# A nanobody against steroid delta-isomerase

The target is steroid delta-isomerase from Rhodohalobacter.

Target sequence: MDYPVQQQFEAFNNRDIDAFMESYAPKITVENGSGEEMMSGSEEIRTFYSSVFKNSPNLHCEIVNRTSVGDWVFDEEKIQGLNAEGFPEEAHAVVAYLVDDGQITFVRMYT

Starting nanobody, numbered sequentially along the chain: QVQLQESGGGLVQPGGSLRLSCAASGTGHSLLSAGWYRQAPGKERELVASINLLSDTNYAESVEGRFTISRDNVKNTLYLQMNSLKPEDTAMYYCRDFVTDSWGQGTQVTVSS

Modelled complex:
């Protein structure tokens, strides 16, 4: 079953880093809304989200809206319970995911 | 392990400007969530400005409107543009990567006539 975006969303809400990382291709690229590359490769994803999951016991993401076109998924997400230095406890973003061969290969985060 | 090196400090007159840089070295992207701190003699180190992965910024009240934090992910570098400098801004300025909890060695800023 090719639902990597839904799978990582559920893993995020369980703070399950191993399940979360199953959704991401080894050569994943993550960009911010300006097109700047923020993370490259699954190890950087693991490092960042391991820290977030460890420190954020009340972490919760809600998908407000989801649109899919071809291999793209666009989720409007509201996140609460972030306990990470430099972040507010709440975040609101639209996240674009590109899915190829059952894994996410590209992410862009809009705020 | 990321290594951070600050630069751009110096002696400047009140009302002047400086731009601090913090270069990160090592493999991969760094400074995804990061900030500038300062410490004046006899005082505690305080957060001056921060930026996160989503590019949200936050500033200490004492510097808001005068200082601007920014990041260049191609150069793996964090910046602090410091305008309208006051003698009270005199301090050692430090860069910190929040994800790895890494600190630089600091760069001195001295504002005096």
């Amino acid at each position: 079953m090719d639902y990597p975006v839904q799978q990582q969303f559920e893993a995020f809400n369980n703070r399950d880093i191993d399940a979360f990382m199953e959704s991401y291709a080894p050569k994943i690229t993550v960009e911010n809304g300006s097109g700047e590359e923020m993370m490259s490769g699954s190890e950087e994803i693991r490092t960042f989200y391991s820290s977030v999951f460890k420190n954020s016991p009340n972490l919760h993401c809600e998908i407000v809206n989801r649109t899919s076109v071809g291999d793209w998924v666009f989720d409007e997400e509201k996140i609460q319970g972030l306990n990470a230095e430099g972040f507010p406890e709440e975040a609101h973003a639209v996240v674009a995911y590109l899915v190829d061969d059952g894994q996410i290969t590209f992410v862009r985060m809009y705020t | 392990q990321v290594q951070l090196q600050e630069s751009g400090g110096g002696l400047v007159q009140p009302g002047g400007s400086l731009r601090l840089s913090c270069a990160a070295s090592g493999t991969g992207h760094s400074l995804l969530s990061a900030g500038w701190y300062r410490q004046a003699p006899g005082k505690e180190r305080e957060l001056v400005a921060s930026i996160n992965l989503l590019s949200d910024t936050n500033y200490a009240e004492s510097v808001e409107g005068r200082f601007t934090i920014s990041r260049d992910n191609v150069k793996n570098t964090l910046y602090l543009q410091m305008n309208s400098l006051k003698p009270e801004d005199t301090a050692m300025y430090y860069c910190r990567d929040f994800v790895t909890d890494s600190w630089g060695q600091g760069t001195q800023v001295t504002v005096s006539s």

All structures and binding effects here are model predictions, and experiments might show something different.

## Across the CDR loops

What does S30P do in the nanobody's CDR1?

It is predicted to be deleterious. Ser30 has no lasting contact with the target, yet with proline there the model cannot place the nanobody reliably. Proline restricts the backbone and removes its amide hydrogen, which may disturb neighbouring residues in the loop.

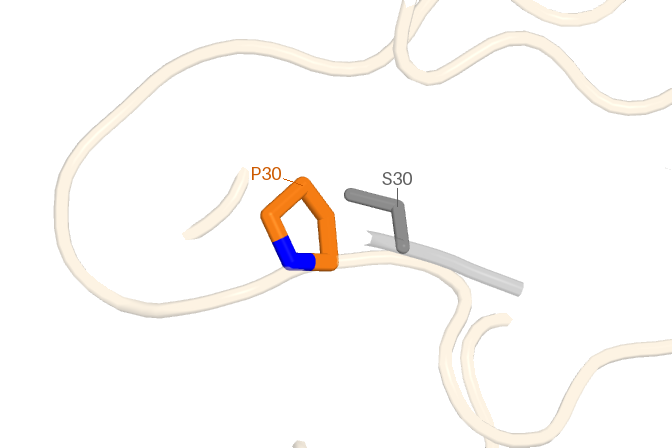
The S30P swap, with no target residue near enough to draw; close-ups show the old side chain in gray, the new one in orange and target residues in blue. Here and below, any dashes link polar atoms that lie close in one sampled model; the text goes by what most predictions agree on, which may be fewer bonds.

How does F98S fare in CDR3?

The modelled interaction gets weaker. Phe98 lies against the target's Glu85 and Gly86, and the serine variant has no dependable pose. Glycine leaves the target's backbone exposed, a surface that a flat ring can probably cover far better than a small polar group.

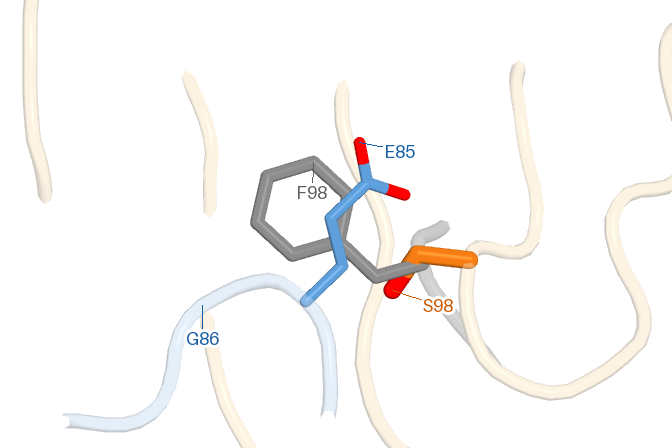
The F98S swap beside target residues Glu85 and Gly86.

And F98L, which keeps that position hydrophobic?

This variant is also less likely to bind, by the model. The ring that meets the target's Glu85 and Gly86 is gone, and the pose is again uncertain. Together, the two swaps suggest that the size or flatness of phenylalanine matters beyond its hydrophobicity. The starting design remains the best design so far.

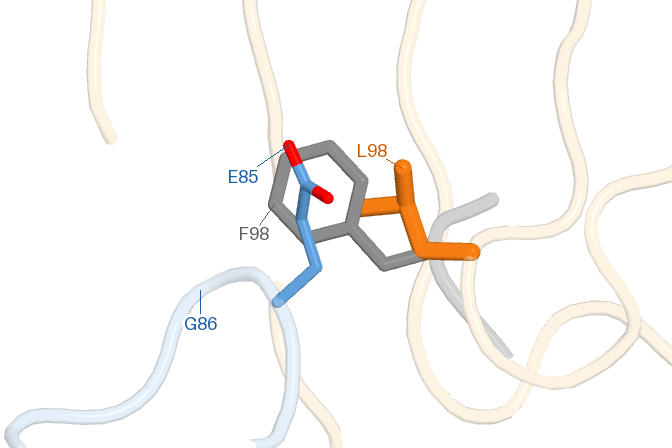
The F98L swap with the target's Glu85 and Gly86.

What happens with L53S in CDR2?

The swap is predicted to be very harmful. Leu53 nestles against the target's Met38, Phe48 and Phe87, while the serine variant finds no convincing placement. A short hydroxyl side chain probably leaves this oily patch poorly covered.

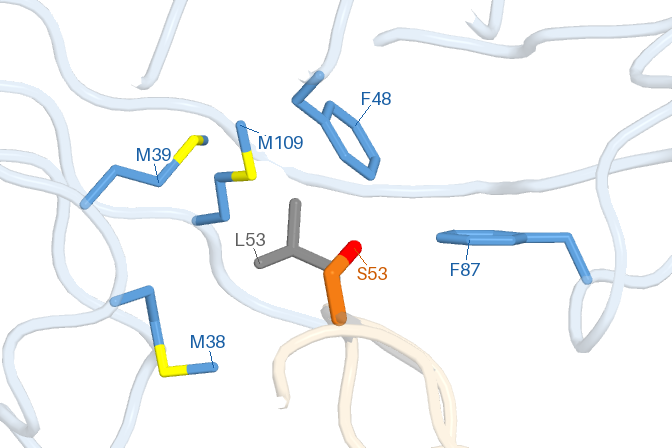
L53S, laid onto the earlier design's pose, among target residues Met38, Met39, Phe48, Phe87 and Met109.

What comes of N52I, one position earlier?

The modelled interaction gets stronger, and this variant becomes the best design so far. Asn52 hydrogen-bonds to the backbone of the target's Gly86 and rests on Gly86 and Phe87, whereas Ile52 only grazes the target's Ala84.

The nanobody also shifts. Its framework residue Tyr37 gains a hydrogen bond to the target's Glu85, its Ser33 loses one to the Glu85 backbone, and its Leu53 leaves the target's Phe87. The benefit may come from this repositioning, since isoleucine itself touches so little.

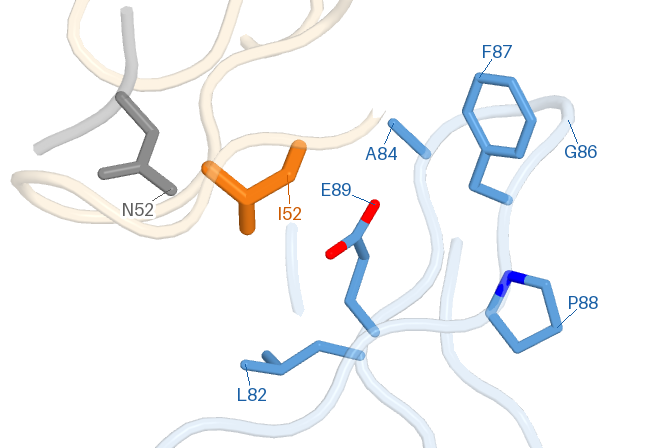
The N52I swap near target residues Ala84, Gly86, Phe87 and Glu89.

With Ile52 in place, how does G28F affect the design?

By the model, it is much less likely to bind. Gly28, in CDR1, just brushes the target's Glu44, and with phenylalanine the pose becomes unreliable. The ring may crowd the interface, or the loop may need a backbone shape that glycine adopts most easily.

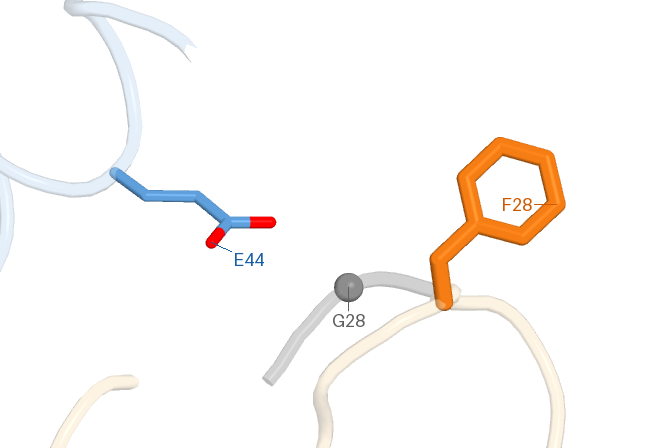
The G28F swap next to the target's Glu44.

What is the effect of N58K in CDR2?

It is predicted to be beneficial, so Lys58 joins Ile52 in the best design so far. Asn58 rests against the target's Phe87, and lysine makes only glancing contact there, which does not explain the gain. A positive charge may suit this acidic region, which includes the target's Glu89, although no salt bridge from the lysine is seen.

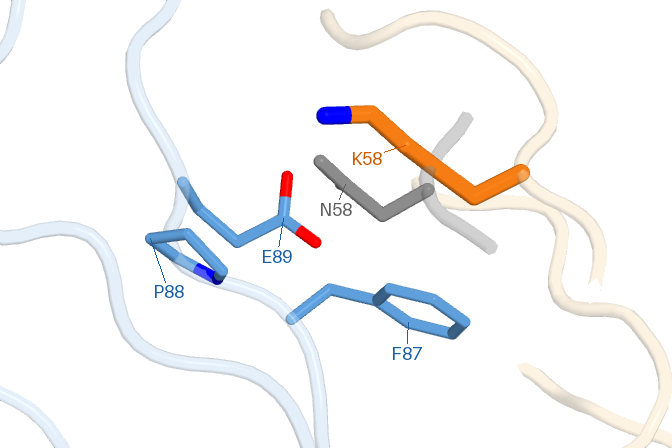
The N58K swap with target residues Phe87, Pro88 and Glu89.

## CDR1 and the target's methionine strand

What follows from L32S?

The modelled interaction gets much weaker. The nanobody's Leu32 sits against the target's Met38 and Met39, on a strand, and Phe48, on a helix. With serine, no trustworthy pose emerges, probably because a hydrophobic side chain bridging those surfaces has been lost.

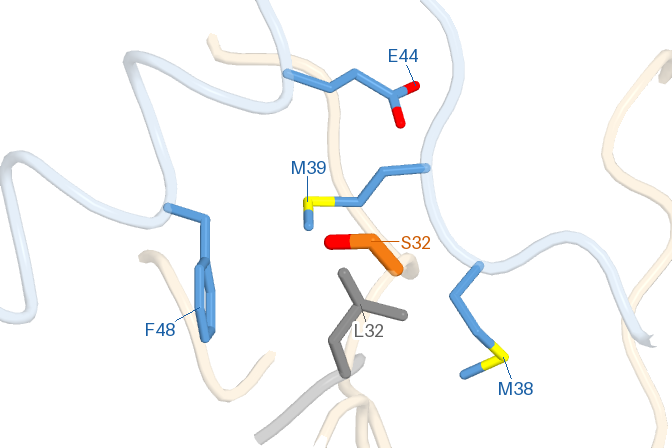
The L32S swap among the target's Met38, Met39, Glu44 and Phe48.

How does the larger side chain of L32Y compare?

It too is predicted to be strongly deleterious. Leucine's fit against the target's Met38, Met39 and Phe48 gives way to an uncertain pose. Tyrosine is longer, more rigid and polar at its tip, so the site appears to favor a medium-sized nonpolar side chain.

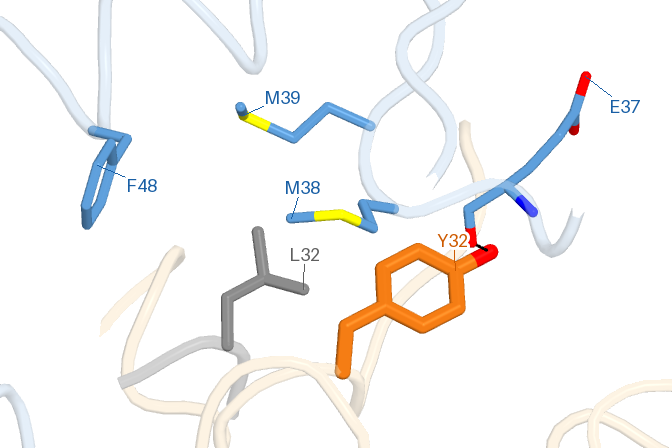
The L32Y swap with target residues Glu37, Met38, Met39 and Phe48.

What does H29A do to the same loop?

This variant is far less likely to bind, by the model. His29 hydrogen-bonds to the target's Glu37 and Glu44, lies against both and against Met38 and Met39, and also bonds to Glu44 through its own backbone. The alanine variant cannot be placed with confidence. A methyl group offers neither the broad surface nor the polar nitrogens of histidine's ring, which likely accounts for the loss.

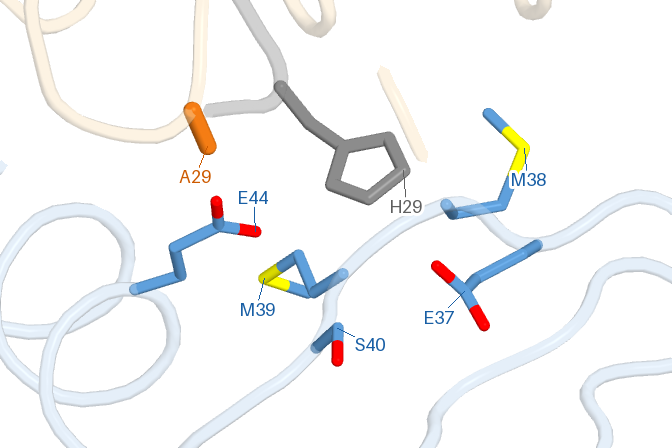
H29A, laid onto the earlier design's pose, beside target residues Glu37, Met38, Met39, Ser40 and Glu44.

## Around the target's Phe48 and Glu85

What happens when S33G removes a side chain from CDR1?

The swap is predicted to be neutral, and it is not carried forward. Ser33 only skims the target's Phe48, and glycine makes no persistent contact. Elsewhere, the nanobody's Tyr37 settles against the target's Glu85, while its Ser50 meets Gly86 and hydrogen-bonds to that residue's backbone. Serine seems to contribute little here, or these adjustments make up for it.

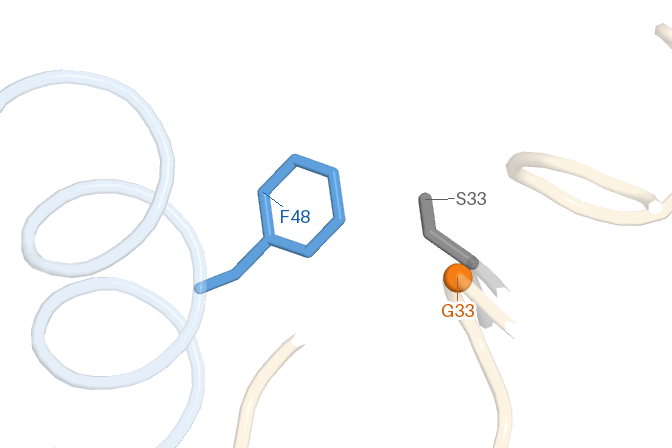
The S33G swap near the target's Phe48.

How does R96Y turn out in CDR3?

It is predicted to be very harmful. Arg96 forms a salt bridge with the target's Glu85, while tyrosine holds no regular contact with the target at all. An uncharged ring cannot replace an ion pair, so that pairing is probably an important anchor.

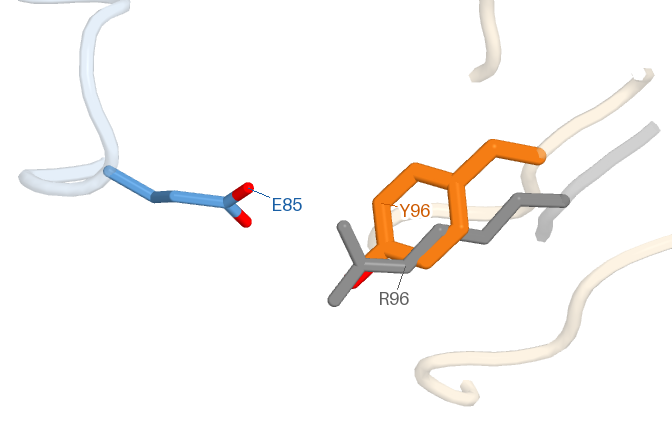
The R96Y swap with the target's Glu85.

Back at position 33, what does S33N do?

The modelled interaction gets much stronger, and the best design so far now carries Asn33, Ile52 and Lys58. Where serine hardly reaches the target's Phe48, asparagine sits against it. The nanobody also gains contacts from Leu47 to the target's Gly86, from Leu54 to Thr111, and from Ser55 to Glu89.

Since glycine makes little difference here, a reasonable inference is that asparagine fills space that serine leaves empty and helps the neighbouring surfaces meet.

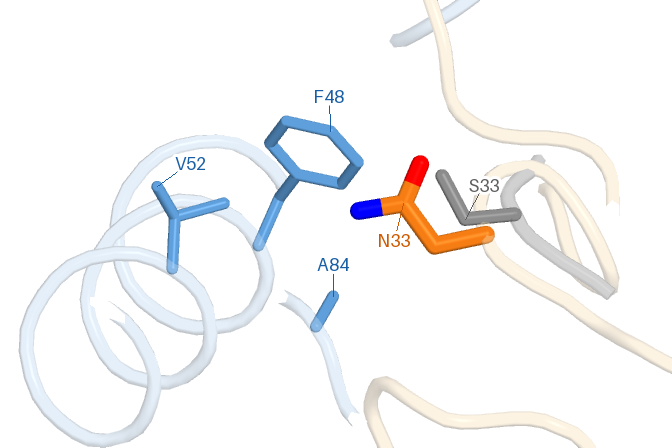
The S33N swap among target residues Phe48, Val52 and Ala84.

## CDR1 facing the target's Glu37 and Glu44

What is the result of S30R?

By the model, the variant is much less likely to bind. Ser30 has no stable partner, whereas arginine forms salt bridges with the target's Glu37 and Glu44 and leans on Glu37 and Met38. The nanobody's Asn73 also gains a hydrogen bond to the target's Glu36, and the backbone of its Val99 gains one to Ser51.

However, the nanobody's His29 loses its hydrogen bond to the Glu37 backbone and its close fit against Glu37 and Met38. Arginine appears to compete with histidine for the same site. Like proline, it may cost more by disturbing the loop than it can add.

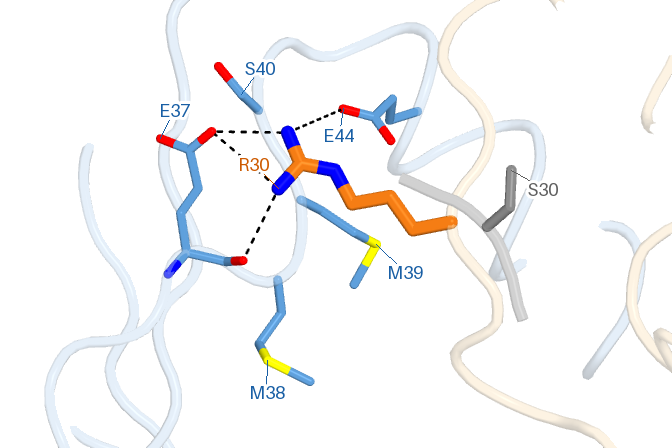
The S30R swap beside the target's Glu37, Met38, Met39, Ser40 and Glu44.

And G28W, two positions earlier?

This swap is predicted to be strongly deleterious. Glycine's light touch on the target's Glu44 is replaced by a pose the model cannot settle. The result matches phenylalanine and points to a need for little bulk or a flexible backbone, though these variants cannot tell the two apart.

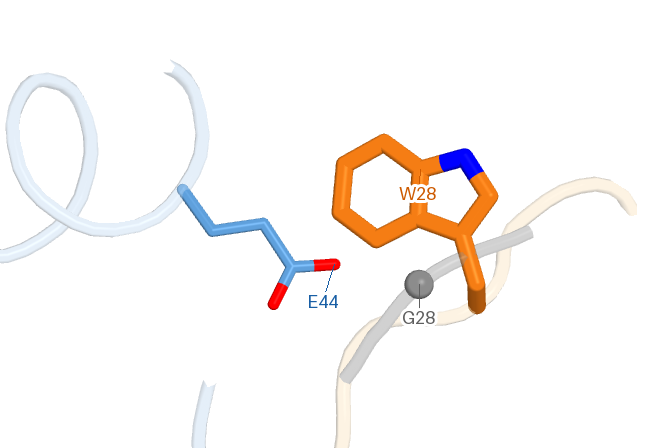
G28W, laid onto the earlier design's pose, near the target's Glu44.

## Contacts across CDR2, CDR3 and CDR1

What does I52G change in CDR2?

It is predicted to be harmless but no improvement, so Ile52 stays. By this stage isoleucine rests on the target's Glu89, while glycine only brushes Phe87. The nanobody's Asn33 gains contact with Phe87, its Leu53 reaches Met38, and its Ser50 hydrogen-bonds to the Gly86 backbone. In exchange, its Leu47 leaves Phe87 and its Ser55 lets go of Glu89.

Isoleucine's bulk therefore seems dispensable. The earlier gain from N52I may owe more to removing asparagine than to adding a hydrophobic group.

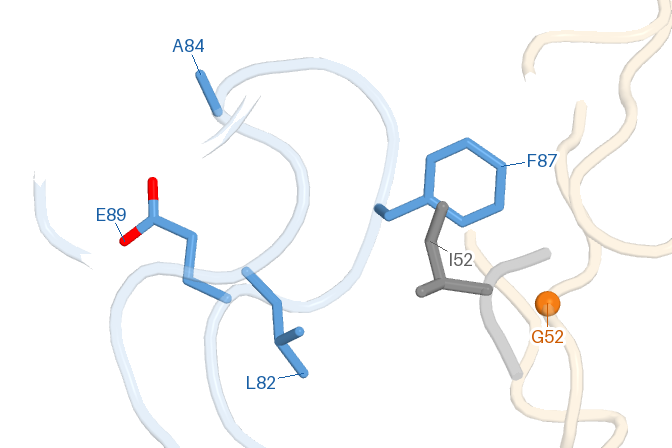
The I52G swap with target residues Leu82, Ala84, Phe87 and Glu89.

How does D101E fare in CDR3?

The modelled interaction stays about the same, and the swap is not kept. Asp101 has no consistent target contact, while the longer glutamate reaches the target's Lys54 and forms a salt bridge. Such a pair may gain little if both flexible side chains are already well solvated by water.

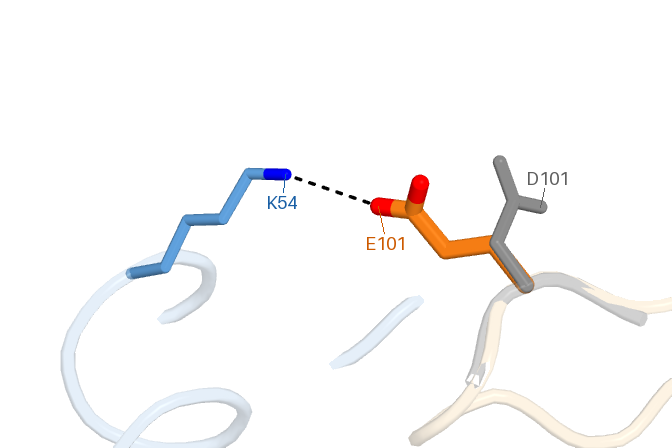
The D101E swap with the target's Lys54.

What does H29G do in CDR1?

The variant is less likely to bind, by the model. Histidine's hydrogen bonds to the target's Glu37 backbone and Glu44 disappear, along with its close fit on Glu37, Met38, Met39 and Glu44. Glycine merely grazes Met38 and Glu44. The nanobody's Leu53 gains contact with the target's Met109, but its Leu47 comes away from Gly86 and its Ser55 no longer rests on Glu89.

As with alanine, losing the ring probably explains the setback. The penalty is smaller here, but the two swaps are made in different designs and are not directly comparable.

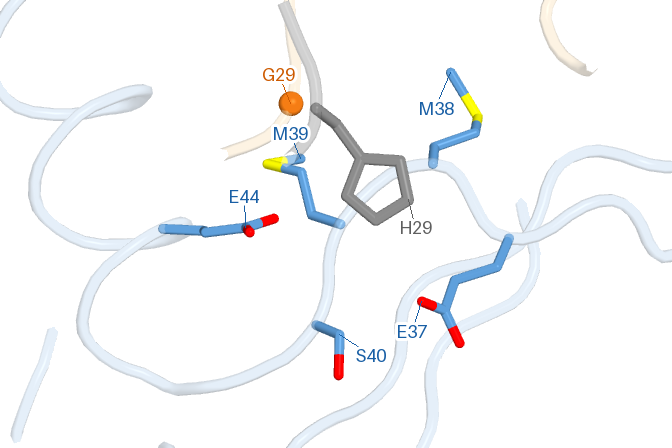
The H29G swap among target residues Glu37, Met38, Met39, Ser40 and Glu44.

## The whole interface

The best design overall combines S33N, N52I and N58K. It is predicted to be far more likely to bind than the starting nanobody, and its interface is modelled with confidence.

Final sequence: QVQLQESGGGLVQPGGSLRLSCAASGTGHSLLNAGWYRQAPGKERELVASIILLSDTKYAESVEGRFTISRDNVKNTLYLQMNSLKPEDTAMYYCRDFVTDSWGQGTQVTVSS

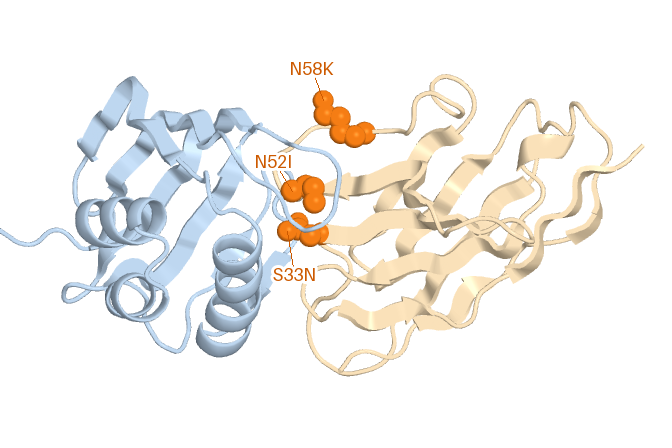
The final complex, with the target in pale blue, the nanobody in pale orange and the side chains that differ from the start as orange spheres.

So what does this target want from a binder?

The predictions favor well-fitted nonpolar cover for the target's Met38, Met39 and Phe48. The nanobody supplies it through Leu32 and Leu53, with Asn33 adding a modestly sized side chain against Phe48. They also favor His29, whose ring can both stack and hydrogen-bond along the target's Glu37, Met38, Met39 and Glu44. At the target's Glu85 loop, they favor a positive charge from Arg96 and an aromatic ring from Phe98.

In CDR2, the model prefers lysine to asparagine at position 58, where it ends up against the target's Phe87 and Glu89. Position 52 does better with isoleucine than with asparagine, but also accepts glycine. The nanobody's Tyr37, Leu47, Ser50, Leu54, Ser55, Asn73 and Val99 make further contacts whose importance is untested.

The predictions argue against large rings at position 28, proline or arginine at 30, serine at 32 or 53, and tyrosine at 32 or 96. They also disfavor trimming His29 or Phe98. A new salt bridge is not enough by itself for a predicted gain, least of all when it displaces a residue that already fits.